# Mutating a minibinder against DfrA

The target is DfrA: MKELTTDEAPDSIGPFSQGVVSGDRIYVSGQGPVDPETGEVISGTPGEQTERTLKNIEAILEAGDASLADVVKATVFLKDMRYYDEVNEVYGEHMSSPYPARSAVEVVKLPVDIDVEIEVVAEV

The starting minibinder is: GLTPAQEREVIRVRKWQQDNLPPAVDAYLRANGISVDDLEARREVKRMVNRSRAAQAKALERRLAAQ

The two are predicted to dock like this:
């Protein structure tokens, strides 16, 4: 198992990696809309948060010589299911067909005060 | 940083790179006489193309930021 790290995504604060390579897969920890330069949650709509989140995922994938096109599974965590359509619109602007397999769920609470978190699995 | 319009341009380029990844890998394999069905070779070429395109997208960002 190989750890992936990049300064272009938020630092891992806790007992987890930004991403790992194991076999022919990259596993990316759930990312939120955190600015990698400041370490702060961005101000923004759920859509703007989704864009920041996907940029963070993209940066981690690039550390493993992968891109969003290599994502095969995504899990979307929403603070409120009413954000679903807005999140989907932005998600669709960044992801490519054929789209990853996906679940989307509403959660009671996320570790930080954010509207969206996304974790992905990609092929190498 | 980038203006909103410049950010949209970078996003469009990255989206095109993603959509064009399979045919770019195929083209490289064919140009080098490698079977497009050789899965290990495809994986290596895909990593190389992704790395090159990430560098190209970063170069575009720097160019736009300098305007």
């Amino acid at each position: 198992m190989k750890e992936l790290t990049t300064d272009e995504a938020p630092d891992s604060i806790g007992p987890f990696s930004q991403g790992v390579v194991s076999g022919d897969r990259i596993y990316v920890s759930g990312q939120g809309p955190v600015d990698p330069e400041t370490g702060e949650v961005i101000s923004g709509t759920p859509g703007e948060q989704t864009e920041r989140t996907l940029k963070n995922i993209e940066a981690i994938l690039e550390a493993g010589d992968a891109s969003l096109a290599d994502v095969v599974k995504a899990t979307v965590f929403l603070k409120d299911m009413r954000y679903y359509d807005e999140v989907n619109e932005v998600y669709g602007e960044h992801m490519s067909s054929p789209y990853p397999a996906r679940s989307a769920v509403e959660v009671v609470k996320l570790p930080v005060d954010i509207d969206v978190e996304i974790e992905v699995v990609a092929e190498v | 940083g980038l203006t909103p319009a410049q950010e949209r341009e970078v996003i469009r380029v990255r989206k095109w790179q993603q959509d064009n990844l399979p045919p770019a890998v195929d083209a490289y394999l064919r140009a080098n006489g490698i079977s497009v069905d050789d899965l290990e070779a495809r994986r290596e070429v895909k990593r190389m193309v992704n790395r090159s395109r990430a560098a190209q997208a970063k170069a575009l960002e720097r160019r736009l930021a300098a305007q």

Every structure and binding effect here is a computed prediction, and nothing has been measured.

## 1. R14K

The starting design is our first reference. In its first helix, R14 rests against the target's E58 and forms salt bridges with E58 and E62. Does R14K gain or lose affinity?

Neither: predicted affinity is conserved, and the reference stays. Lysine makes the same contacts, suggesting that this acidic patch needs a long, positive side chain but not arginine specifically.

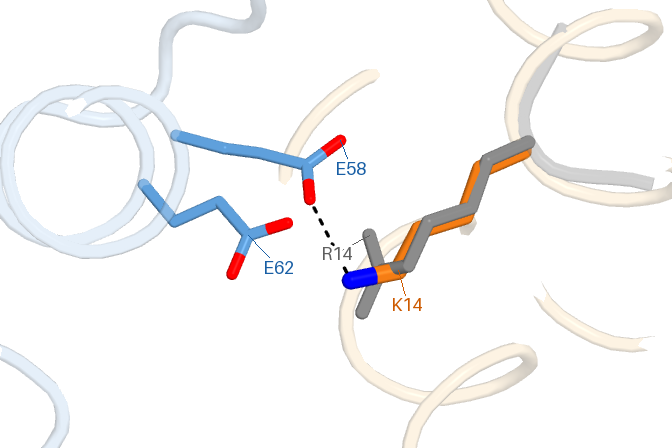
R14K beside the target's E58 and E62, with the old side chain in gray, the new one in orange and target residues in blue. The close-ups each come from a single predicted structure, whose polar contacts are dashed; some don't hold up in repeat predictions, and the text doesn't count them.

## 2. I11Q, R14W and Q18R

On helix 1, I11 touches the target's H94, and R14 pairs with its E58 and E62. Binder Q18 sits against the target's L68 and A69, hydrogen bonding to S96 and the H94 backbone. Are I11Q, R14W and Q18R together a gain or a loss?

Seemingly a large loss, and the prediction cannot place the binder reliably. Tryptophan cannot form the salt bridges, a plausible cause, though any of these mutations could contribute.

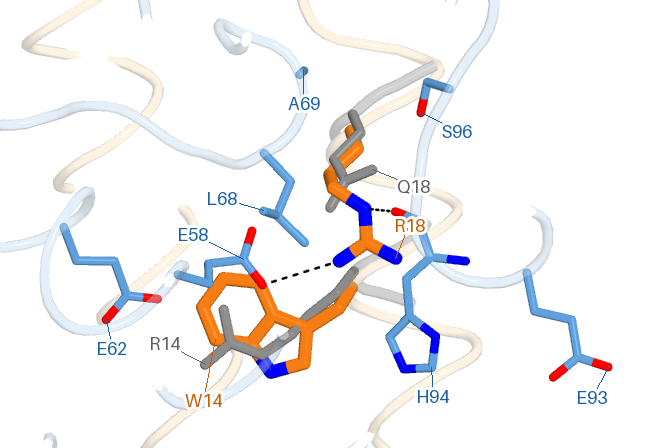
Q18R and R14W near the target's E58, E62, L68, A69 and H94.

## 3. R14M

If R14M alone replaces the arginine paired with the target's E58 and E62, does the binder hold on any differently?

Yes, its predicted hold is far weaker, with no dependable binding position. Methionine is long and flexible like lysine, but neutral. Since lysine is tolerated, the positive charge is probably what matters.

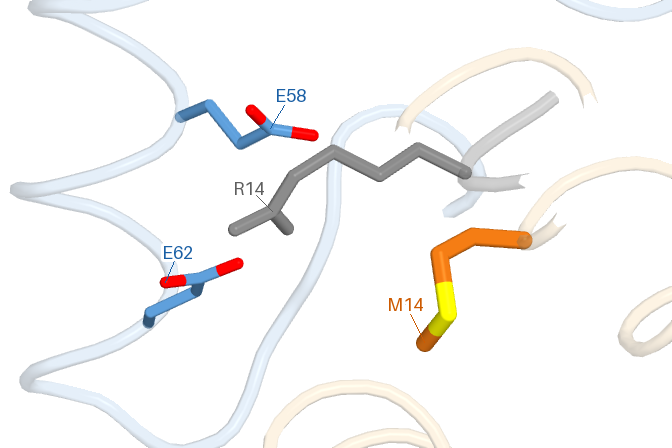
R14M overlaid on the reference pose, beside the target's E58 and E62.

## 4. R43F, K46W and R47Y

On helix 2, R43 touches the target's V124, K46 forms a salt bridge with its D70, and R47 lies against its D65. Does the candidate with R43F, K46W and R47Y lose affinity?

Yes, predicted affinity falls sharply, and the arrangement of the complex becomes uncertain. Trading positive side chains for bulky aromatics likely suits this acidic surface poorly, but the individual effects cannot be separated.

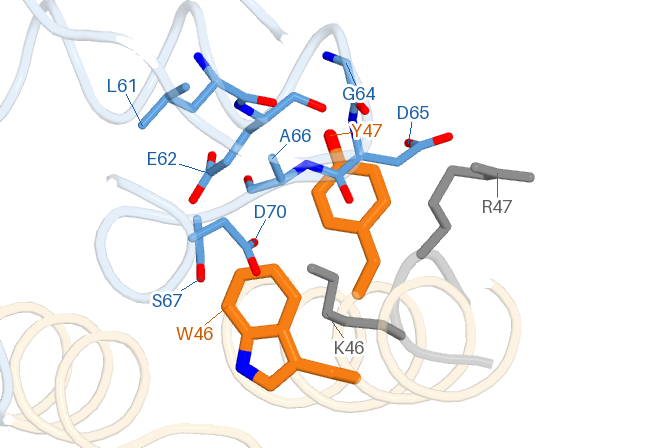
R47Y and K46W overlaid on the reference pose, near the target's D65, S67 and D70.

## 5. Q18I, R47K and N50Y

Binder Q18 hydrogen bonds to the target's H94 and S96, and R47 touches its D65. N50, on helix 2, nestles against the target's D65 and A66, hydrogen bonding to the D65 backbone, S67 and D70. True or false: Q18I, R47K and N50Y together favor binding.

False; they are predicted to disfavor it strongly, and no convincing complex emerges. Isoleucine's side chain cannot hydrogen bond, and tyrosine may be too large for asparagine's niche.

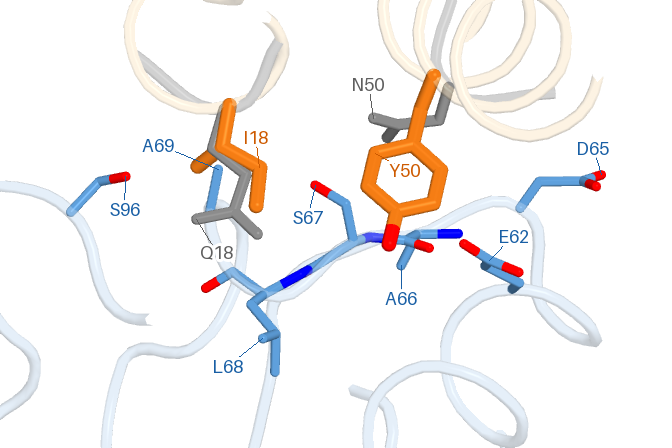
N50Y and Q18I overlaid on the reference pose, near the target's D65, S67, L68 and A69.

## 6. E7H, K15L and N50F

On helix 1, E7 forms a salt bridge with the target's K55 but sits near its like-charged E51, while K15 leans on its E93 and H94. Binder N50 hydrogen bonds around the target's S67. With E7H, K15L and N50F, is affinity lost or gained?

It drops steeply in the prediction, which finds no trustworthy placement. Phenylalanine cannot reproduce the hydrogen bonds of N50, making it a suspect, although the other mutations cloud the picture.

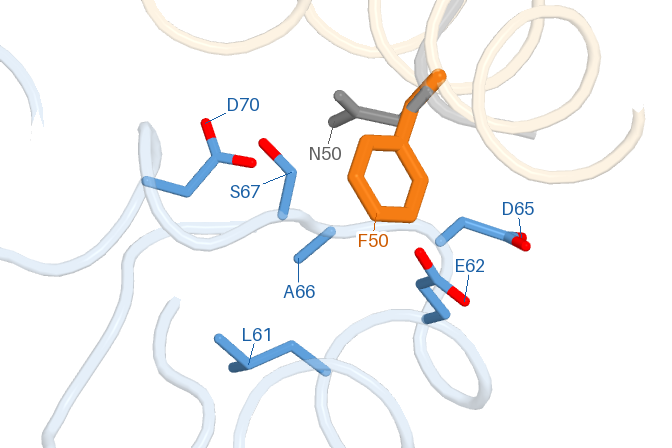
N50F overlaid on the reference pose, near the target's D65, A66, S67 and D70.

## 7. E7V, I11K and R51W

Binder E7 pairs with the target's K55, I11 touches its H94, and R51, on helix 2, forms a salt bridge with its D65. Do E7V, I11K and R51W gain or lose affinity?

They lose a great deal of predicted affinity, leaving the binder's position unresolved. Removing charge pairs and putting a charge at a hydrophobic contact could each be costly.

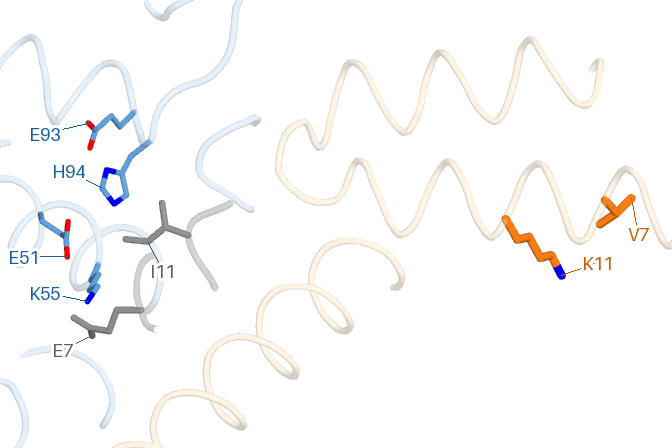
I11K and E7V overlaid on the reference pose, near the target's E51, K55 and H94.

## 8. D19E, R47V and A54L

D19, on helix 1, hydrogen bonds to the target's S96. On helix 2, R47 touches the target's D65 and A54 its E62. Is the combination of D19E, R47V and A54L a gain or a loss?

Apparently a heavy loss, with no reliable modelled complex. Leucine may crowd the target's E62, and short, branched valine may fail to reach its D65, but neither idea is tested alone.

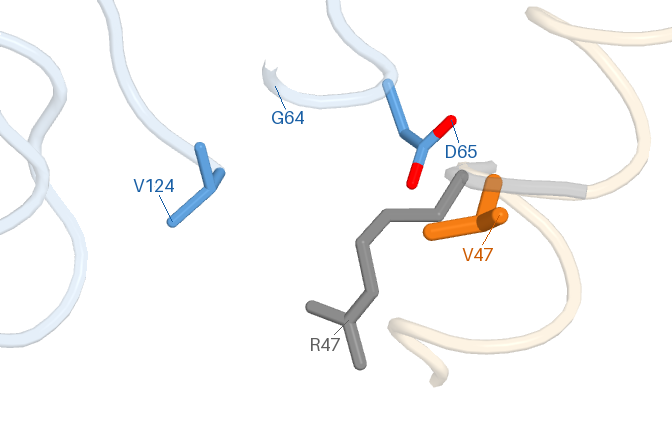
R47V near the target's G64, D65 and V124.

## 9. P23E

P23, in helix 1, makes no lasting contact with the target. If we swap in P23E, does the binder hold on any differently?

Yes, it is predicted to hold on better, and this candidate becomes the reference. The glutamate also stays clear of the target, but binder R47 gains a salt bridge with the target's D65. Proline constrains a helix's backbone, so replacing it may subtly reposition the interface.

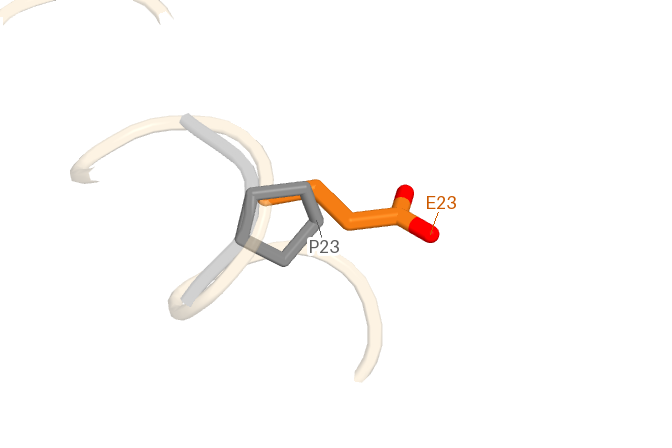
P23E, with no target residue close enough to draw.

## 10. Q18Y

Binder Q18 lies against the target's L68 and A69 and hydrogen bonds to its H94 and S96. Does Q18Y lose affinity?

No, predicted affinity is preserved, and the reference is unchanged. Tyrosine covers the target's S67, L68 and A69 and hydrogen bonds to its E58. Binder L21 now reaches the target's A69, and K15 bonds to its M95 backbone.

However, the glutamine's hydrogen bonds disappear, as do those from binder D19 and R43 to the target's S96 and V124. The gains and losses seem to cancel.

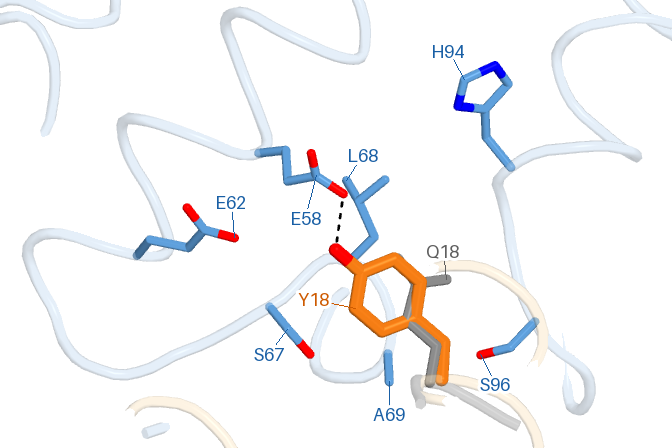
Q18Y among the target's E58, S67, L68, A69, H94 and S96.

## 11. Q18Y, D19E and N32H

Binder Q18 and D19 both hydrogen bond to the target's S96, while N32, further along helix 1, has no steady contact. True or false: Q18Y, D19E and N32H together favor binding.

True, according to the prediction, and all three enter the reference. Y18 again bonds to the target's E58 and covers S67 through A69. Binder E19 rests against the target's S96, L21 reaches its A69, and K15 bonds to its G92 backbone. Binder H32 stays out of contact, and E7 loses its salt bridge.

Since Q18Y alone is neutral, the gain presumably needs at least one of its companions. Perhaps the longer glutamate suits the tyrosine's arrangement.

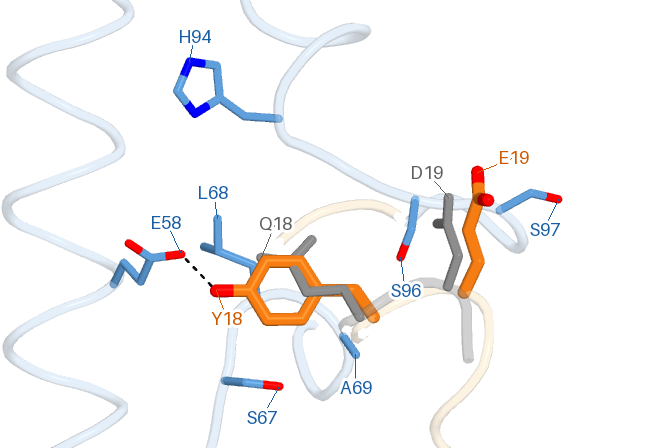
Q18Y and D19E near the target's E58, L68, A69 and S96.

## 12. Y18N, R47N and N50I

Binder Y18 spans the target's E58 and S67 through A69, R47 touches its D65, and N50 hydrogen bonds to its D65, S67 and D70. Do Y18N, R47N and N50I lose or gain affinity?

They lose heavily in the prediction, and the docking becomes uncertain. Asparagine probably lacks tyrosine's reach, and isoleucine cannot replace the polar bonds of N50.

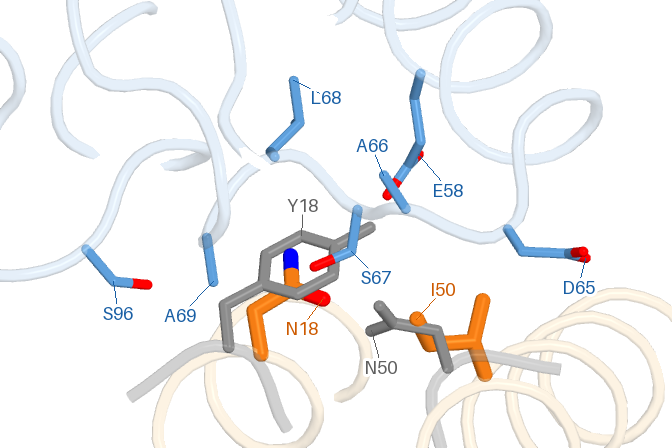
Y18N and N50I near the target's E58, D65, S67, L68 and A69.

## 13. Y18H

Y18H puts a smaller ring in place of the tyrosine that covers the target's S67 through A69 and bonds to its E58. Is affinity gained or lost?

Predicted affinity is lost, so tyrosine stays. Histidine still touches the target's L68 and A69, and binder K15 picks up a contact with its S96. But histidine makes neither tyrosine's hydrogen bond nor those of the original glutamine, which may explain the drop.

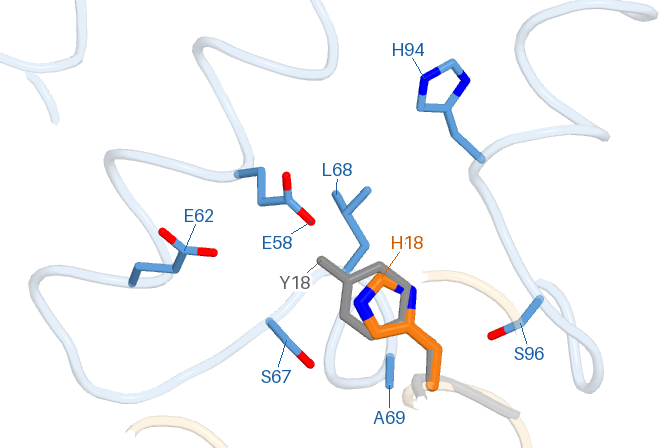
Y18H near the target's E58, S67, L68 and A69.

## 14. I11K, Y18L and K46E

Binder I11 touches the target's H94, and Y18 bonds to its E58. Binder K46 pairs with the target's D70 and now hydrogen bonds to its V124 backbone. Are I11K, Y18L and K46E a gain or a loss?

Seemingly a severe loss, with no credible predicted placement. Glutamate at position 46 would likely repel the target's D70, and leucine offers no side-chain hydrogen bond, though the blame cannot be apportioned.

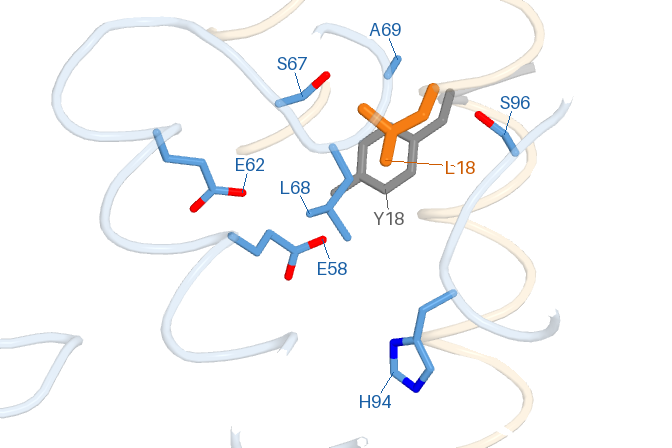
Y18L overlaid on the reference pose, near the target's E58, L68 and A69.

## 15. E7D, E19R and R47M

Binder E7 sits near the target's E51, E19 touches its S96, and R47 lies along its D65. With E7D, E19R and R47M, does the binder hold on any differently?

Not really; the predicted hold is about the same, and the reference stands. Binder D7 pairs with the target's K55 while remaining near E51, and R19 only grazes its S96 and S97. Binder I11 and K15 add contacts with the target's E51 and E93, respectively. M47 keeps the contact with the target's D65, hinting that length matters more than charge there, unless the mutations offset one another.

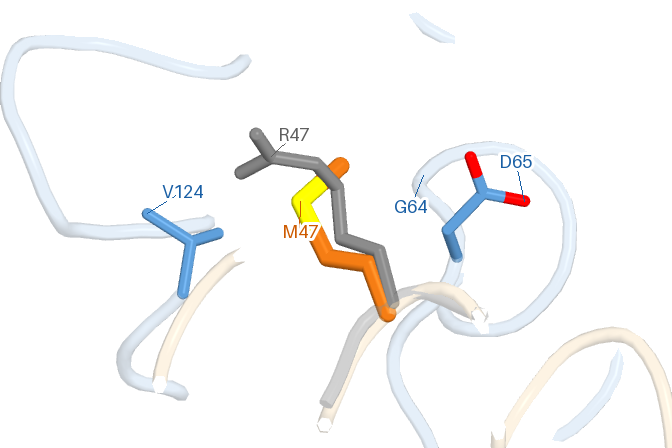
R47M near the target's G64, D65 and V124.

## 16. V49I

V49, in helix 2, has no steady contact with the target. Does V49I lose affinity?

No, computed affinity is preserved, and the reference keeps valine. Isoleucine does not engage the target either, so its extra carbon probably matters little.

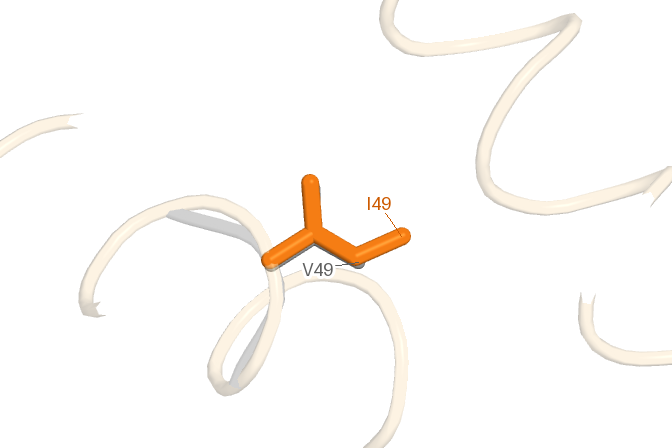
V49I, with no target residue within drawing range.

## 17. A27E, L39R and A57R

A27 in helix 1, and L39 and A57 in helix 2, all lack steady target contacts. True or false: A27E, L39R and A57R together favor binding.

False; they strongly disfavor predicted binding. Binder R57 forms salt bridges with the target's E58 and E62, while the other new residues stay away. Yet binder R14 loses its bridge to the target's E62, and E19 and L21 lose their contacts. The new arginine may compete with R14, or the distant mutations may disturb the fold.

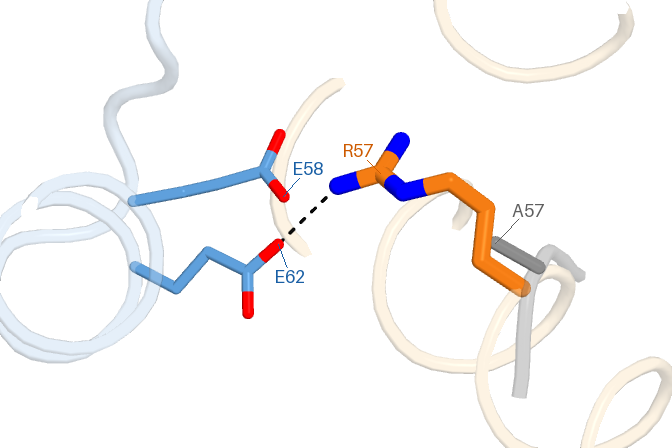
A57R beside the target's E58 and E62.

## 18. V13F, S52A and R53N

V13 in helix 1, and S52 and R53 in helix 2, make no lasting contact with the target. Do V13F, S52A and R53N lose or gain affinity?

They gain predicted affinity, and this candidate becomes the reference. None of the new residues steadily touches the target, so contacts do not explain the result. Better packing or helix stability within the binder is one possibility.

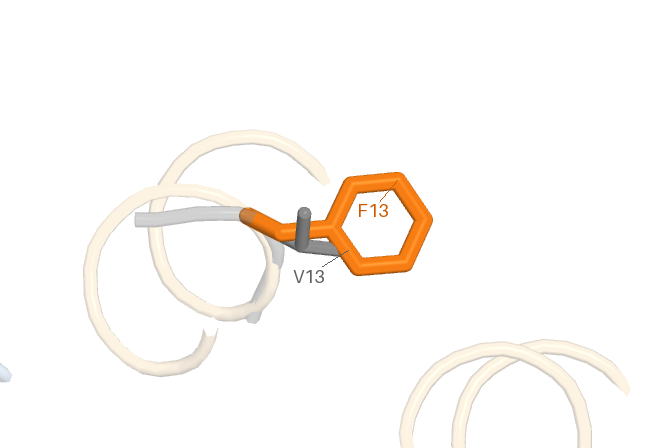
V13F, with no target residue near enough to show.

## What the predictions favor

The best design overall is: GLTPAQEREVIRFRKWQYENLPEAVDAYLRAHGISVDDLEARREVKRMVNRANAAQAKALERRLAAQ

It carries V13F, Q18Y, D19E, P23E, N32H, S52A and R53N. Its interface is confidently modelled, and its predicted binding is far better than the starting design's.

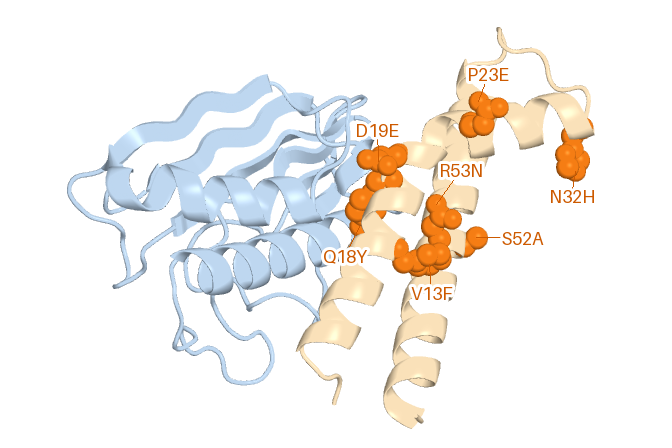
The final complex, with the target in pale blue, the binder in pale orange and side chains that differ from the start as orange spheres.

On helix 1, the predictions favor arginine or lysine at position 14, facing the target's E58 and E62. Position 18 suits a side chain that both covers the target's L68 and A69 and hydrogen bonds, as tyrosine and glutamine do. Nearby, hydrophobic I11 and L21 rest on the target's H94 and A69, while K15 and E19 meet its G92 backbone and S96.

On helix 2, they favor positive K46 and R51 opposite the target's D70 and D65, a long side chain at position 47, and small, polar N50 bonding around the target's S67. This evidence is less direct, because these positions only change alongside others.

The predictions argue against removing the charge at position 14, putting aromatic or hydrophobic residues at position 50, or reversing the charge at position 46. An extra arginine competing for the target's E58 and E62 also looks risky. Positions away from the interface deserve attention, since every predicted gain includes a mutation at one of them.